A tryptophan on a strand of bS6, a small ribosomal subunit protein from Lactobacillus, marks the site where our nanobody sits. Every structure and binding effect described here is a computational prediction, never a measurement.

Target: MTTKYEVTYIIKPDIDDEAKKAVVDKYDKLIADNGATMVESKDWGKRRFAYEINKYREGTYHIMTFTAEDANAVDEFGRLSRIDNQVLRSMTVKLDK

Starting nanobody: QVKLEESGGGSVQAGGSLRLSCAASGHTRNYYAMGWFRQVPGKEREGVARIYIDADFSWYADSVRDRFTISQDNAKNTVYLQMNSLKLEDTAIYYCTLAVEVAPGSGYYEAVWGQGTQVTVSS

Numbering runs sequentially along each chain, without an antibody scheme. Binder CDR2 lies near target W44, while CDR3 follows the target strand from M91 to K94. Each candidate mutates the template, the best binder so far, and is compared with it. Only a gain replaces the template.

## Candidate 1

Say we engineer A99T and E110L into CDR3. Gain, loss, or no real change in binding?

Result: A predicted loss. T99 keeps alanine's contact with target V93, and L110 rests against target K94, which glutamate only grazed. These contacts don't explain the loss.

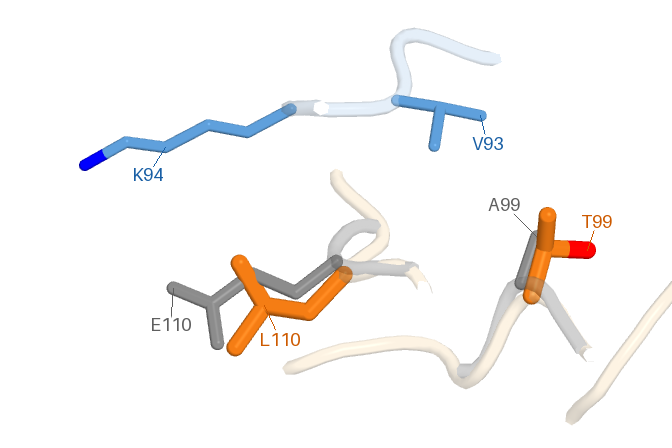
A99T and E110L near target V93 and K94, with old side chains gray, new ones orange and target residues blue. These views use one predicted model apiece and draw its polar contacts as dashes; the discussion ignores those that don't recur across predictions.

## Candidate 2

Does the Y109V variant retain less affinity than the template?

Result: Yes, far less is predicted. In CDR3, tyrosine covers target M91, T92 and V93, and its backbone hydrogen-bonds to target T92 and K94. Valine yields no reliable pose, suggesting that the ring anchors the loop.

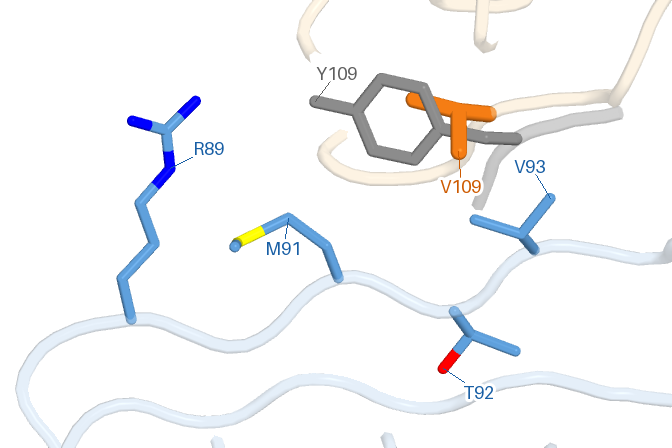
Y109V laid onto the template's pose, near target M91, T92 and V93.

## Candidate 3

Is D54R with E110R favourable or unfavourable for binding?

Result: Unfavourable, as predicted. In CDR2, R54 turns a salt bridge with target R89 into a meeting of like charges, and R110 lands near positive target K94. Either repulsion could be responsible.

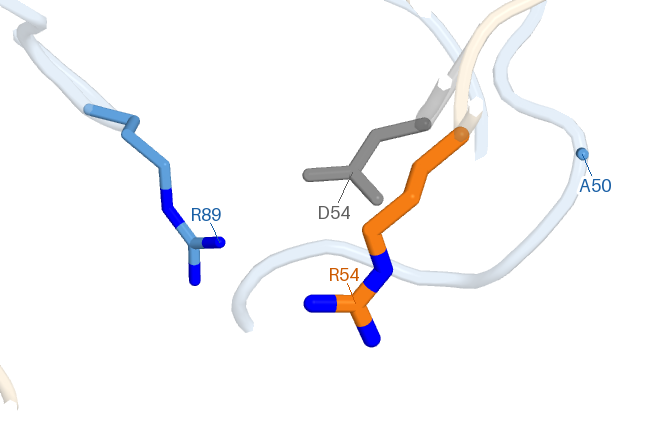
D54R near target A50 and R89.

## Candidate 4

Suppose we put W59M into CDR2. Gain, loss, or no real change?

Result: A predicted gain, and a new template. Methionine keeps tryptophan's contact with target W44 and adds target I63. Binder Y52 shifts from target W44 to T8 and Y61, though binder D54 loses its salt bridge. The slimmer, flexible side chain may let the loop settle better.

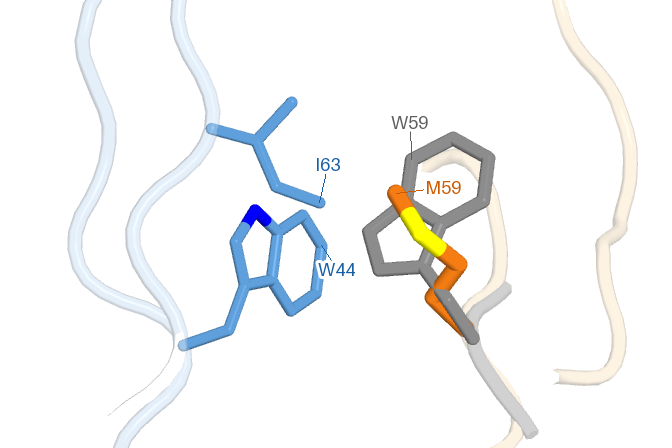
W59M near target W44 and I63.

## Candidate 5

Does combining D56N and S106A leave less affinity?

Result: Yes, less is predicted. In CDR2, D56 hydrogen-bonds to the backbone of target R48, whereas asparagine makes no lasting contact. In CDR3, A106 loses serine's backbone hydrogen bond to target R82. Both may contribute.

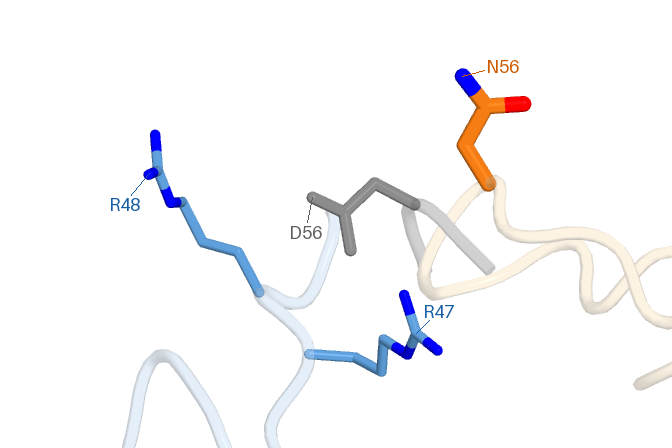
D56N near target R47 and R48.

## Candidate 6

Does Y32W with Y109D favour or disfavour binding?

Result: The pair is strongly unfavourable in the prediction. In CDR1, W32 spreads beyond target M91 to T8, I10, R89 and S90. D109 forms a salt bridge with target R89 but loses target V93 and the backbone bond to K94. The new contacts apparently cannot replace the ring at 109, though neither mutation is isolated.

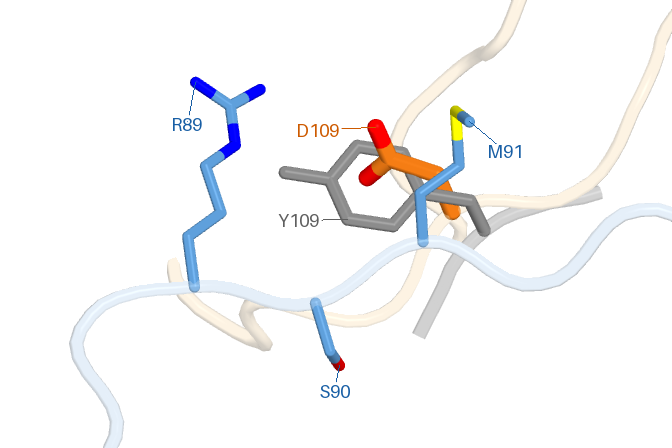
Y109D near target R89, S90 and M91, with the old binder laid onto the new pose.

## Candidate 7

Say we introduce A55W and F57V into CDR2. Gain, loss, or no real change?

Result: No real change is predicted. W55 trades target Y61 for a broad patch including I10, F49 and M91. V57 keeps target R47 and Y61 but gives up W44 and I63. Added and removed bulk may offset each other.

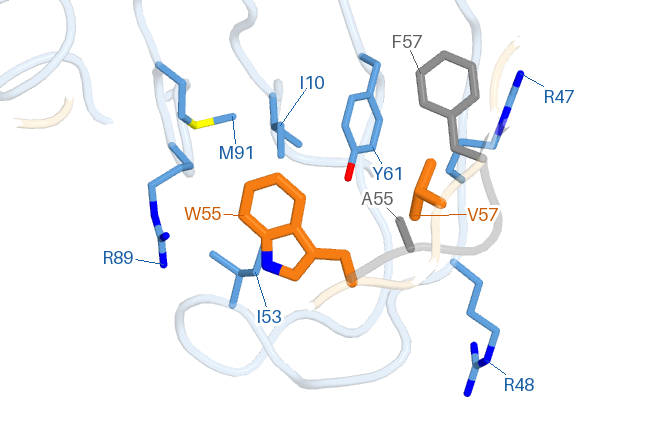
A55W and F57V near target I10, R47, Y61 and M91.

## Candidate 8

Does the CDR3 variant Y108R retain less affinity?

Result: No, it is predicted to hold more, and becomes the template. Tyrosine touches target T92 and hydrogen-bonds to the backbone of target V74. Arginine lies along both and adds a salt bridge with target D75, the likely source of the gain.

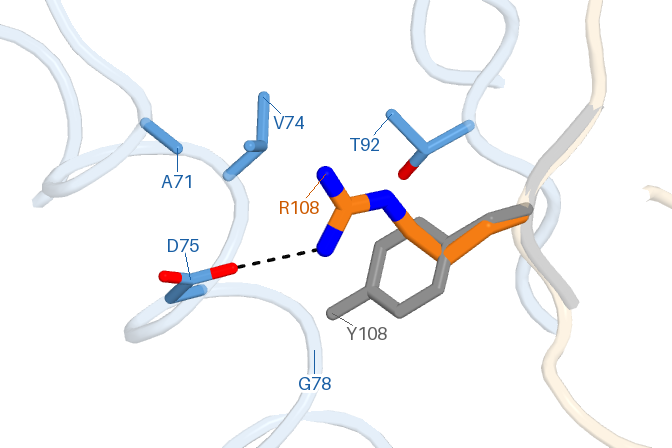
Y108R near target V74, D75 and T92.

## Candidate 9

Is Y109T favourable or unfavourable?

Result: Strongly unfavourable, by computation. Threonine touches target M91 and hydrogen-bonds to the backbone of T92, but loses target V93 and the pairing between backbones. It is probably too small to span this surface.

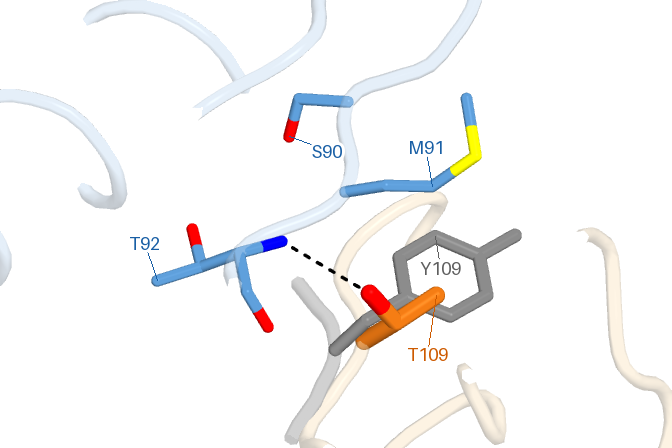
Y109T near target S90, M91 and T92, with the old binder laid onto the new pose.

## Candidate 10

Suppose we make D54V and S106D. Gain, loss, or no real change?

Result: A large predicted loss. In this template, D54 has a salt bridge with target R89 and a hydrogen bond to target Y51, and valine forfeits both. D106 keeps the backbone bond to target R82. Position 54 is the likelier cause, though it is not tested alone.

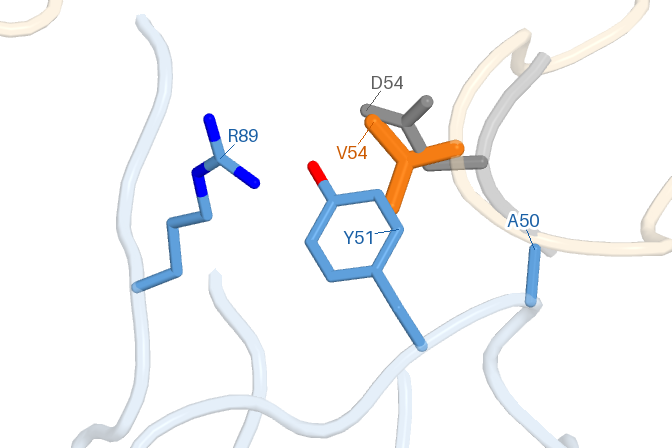
D54V near target A50, Y51 and R89.

## Candidate 11

Does the A55L and R108W variant retain less affinity?

Result: Yes, much less is expected. L55 adds target F49 and Y51, but neighbouring backbone bonds to target A50 and R48 disappear. W108 reaches target Y5 yet loses the salt bridge with target D75. Extra nonpolar contact seems a poor trade for these bonds.

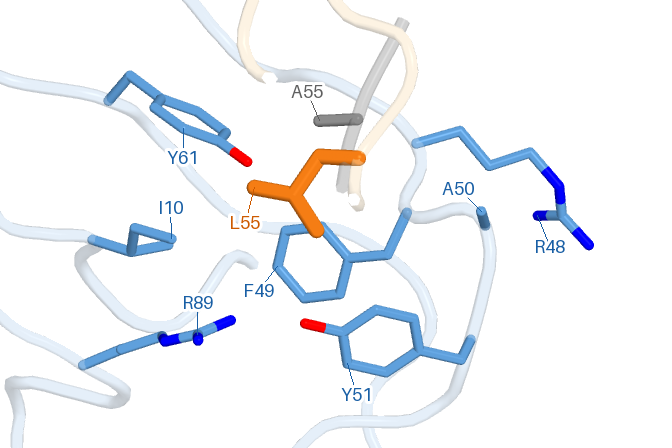
A55L near target F49, Y51 and Y61.

## Candidate 12

Does Y109Q help or hinder binding?

Result: It is predicted to hinder it greatly. Of tyrosine's partners, glutamine keeps only target M91, and binder G107 and R108 also let go of target T92. Length without a ring appears insufficient to seat CDR3.

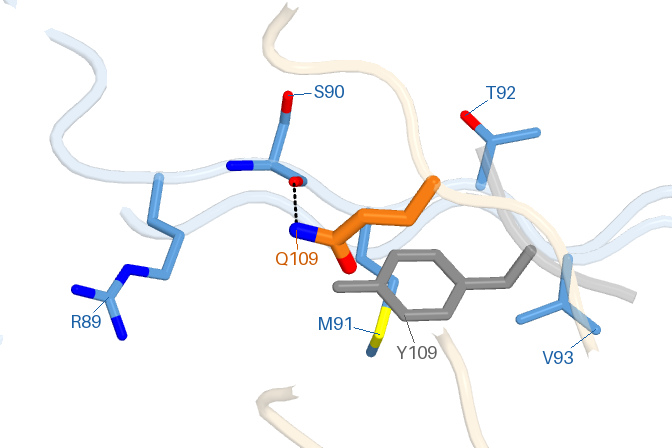
Y109Q near target M91, T92 and V93.

## Candidate 13

Say we pair R50Y with Y109Q. Gain, loss, or no real change?

Result: A large predicted loss, with no dependable pose. In CDR2, tyrosine cannot reproduce R50's salt bridge with target E6. Since Y109Q alone is already very damaging, the cost of R50Y is unclear.

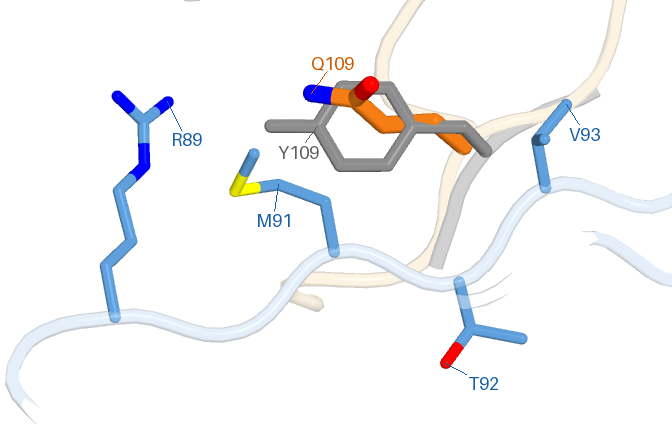
Y109Q laid onto the template's pose, near target M91, T92 and V93.

## Candidate 14

Does F57Y leave the binder with less affinity?

Result: Yes, less is predicted. Tyrosine gains a hydrogen bond to target R47 but loses phenylalanine's contacts with target W44, Y61 and I63. Its hydroxyl may draw the ring away from this nonpolar patch.

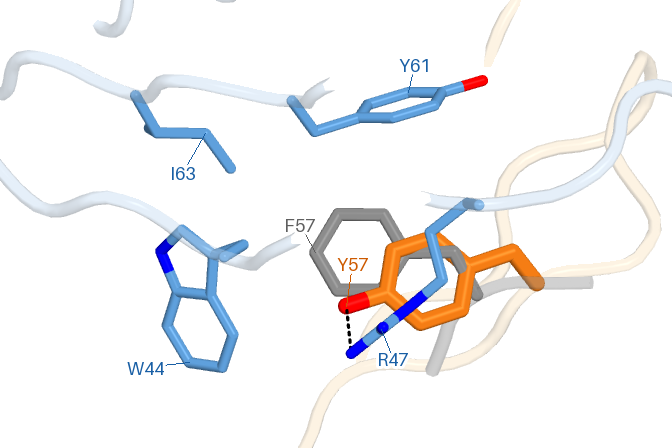
F57Y near target W44, R47, Y61 and I63.

## Candidate 15

Is Y32F favourable or unfavourable?

Result: Neither; it looks neutral in the prediction. Phenylalanine keeps target M91 and also touches V93, so the hydroxyl seems dispensable.

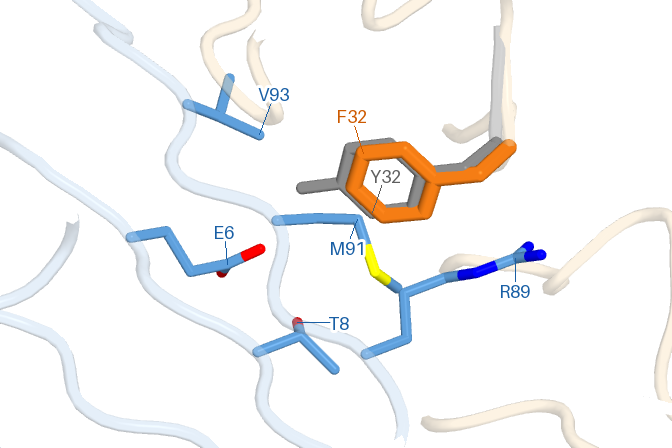
Y32F near target M91 and V93.

## Candidate 16

Suppose we place G107H in CDR3. Gain, loss, or no real change?

Result: No real change is computed. Histidine keeps glycine's backbone bond to target T92, although binder S106 releases target R82. This position seems to work through its backbone.

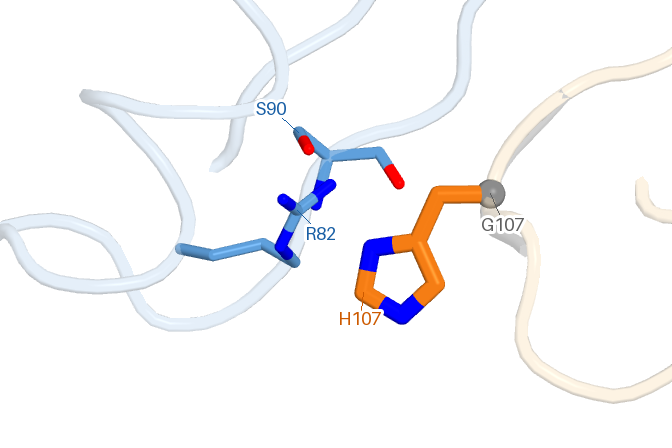
G107H near target R82 and S90.

## Candidate 17

Does the Y109F variant retain less affinity?

Result: No, it is predicted to retain about the same. Phenylalanine preserves tyrosine's packing and backbone bonds along target M91 to K94. This points to the ring, rather than the hydroxyl, as the useful part.

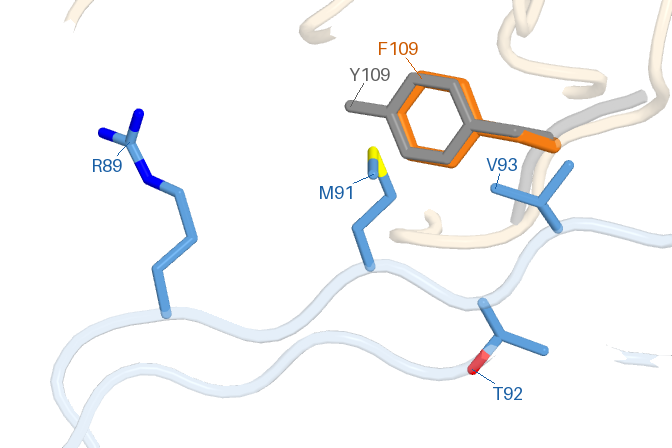
Y109F near target M91, T92 and V93.

## Candidate 18

Is F57I with G105E favourable or unfavourable?

Result: Favourable in the prediction, and the pair enters the template. I57 keeps target R47 and Y61, exchanging W44 and I63 for F49, while binder S58 gains a backbone bond to target R47. In CDR3, G105 only brushes target R82, and E105 has no stable partner. The contacts point toward I57, but the credit cannot be separated.

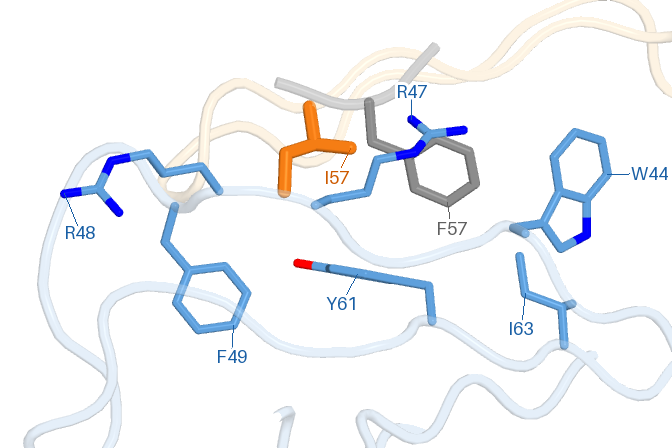
F57I near target R47, F49 and Y61.

## Candidate 19

Say we engineer in A99F. Gain, loss, or no real change?

Result: A predicted loss. Phenylalanine keeps target V93 and reaches L95, but binder E110 loses target K94 and binder R50 loses target I63. The larger side chain may disturb the fit around it.

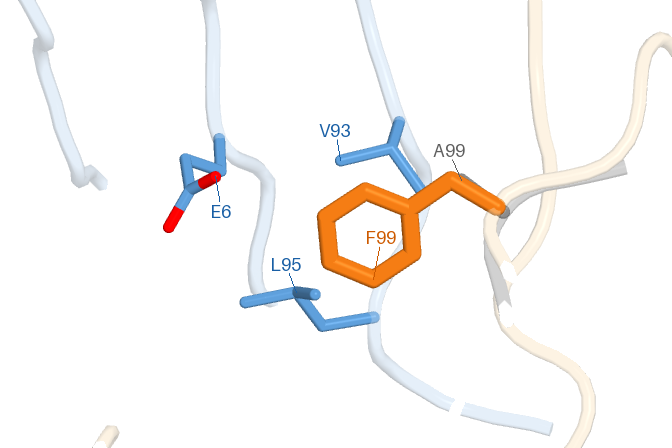
A99F near target E6, V93 and L95.

## What this target wants

The best design is candidate 18, carrying W59M, Y108R, F57I and G105E. It is predicted to bind far better than the start, with a confidently modelled interface.

Final sequence: QVKLEESGGGSVQAGGSLRLSCAASGHTRNYYAMGWFRQVPGKEREGVARIYIDADISMYADSVRDRFTISQDNAKNTVYLQMNSLKLEDTAIYYCTLAVEVAPESGRYEAVWGQGTQVTVSS

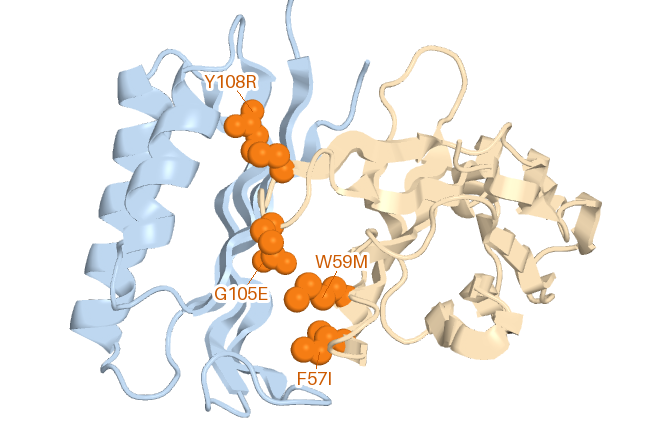
The final complex, with the target pale blue, the binder pale orange and side chains that differ from the start as orange spheres.

The predictions favour an aromatic ring, tyrosine or phenylalanine, at binder 109 over target M91 to V93, with CDR3 backbone bonds to target T92 and K94. They also favour complementary charge: binder R108 faces target D75, and binder D54 faces target R89. Binder R50 pairs with target E6, though its contribution is not isolated.

Around target W44, R47 and Y61, the predictions prefer moderately sized nonpolar side chains: methionine at binder 59 and, less certainly, isoleucine at 57. Binder 32 accepts phenylalanine, and 107 tolerates histidine.

They argue against the nonaromatic replacements tried at binder 109, tyrosine at 57 and bulk at 99. On the evidence of paired mutations, they also discourage removing the acid at binder 54 or 56, or placing positive charge beside target R89 and K94.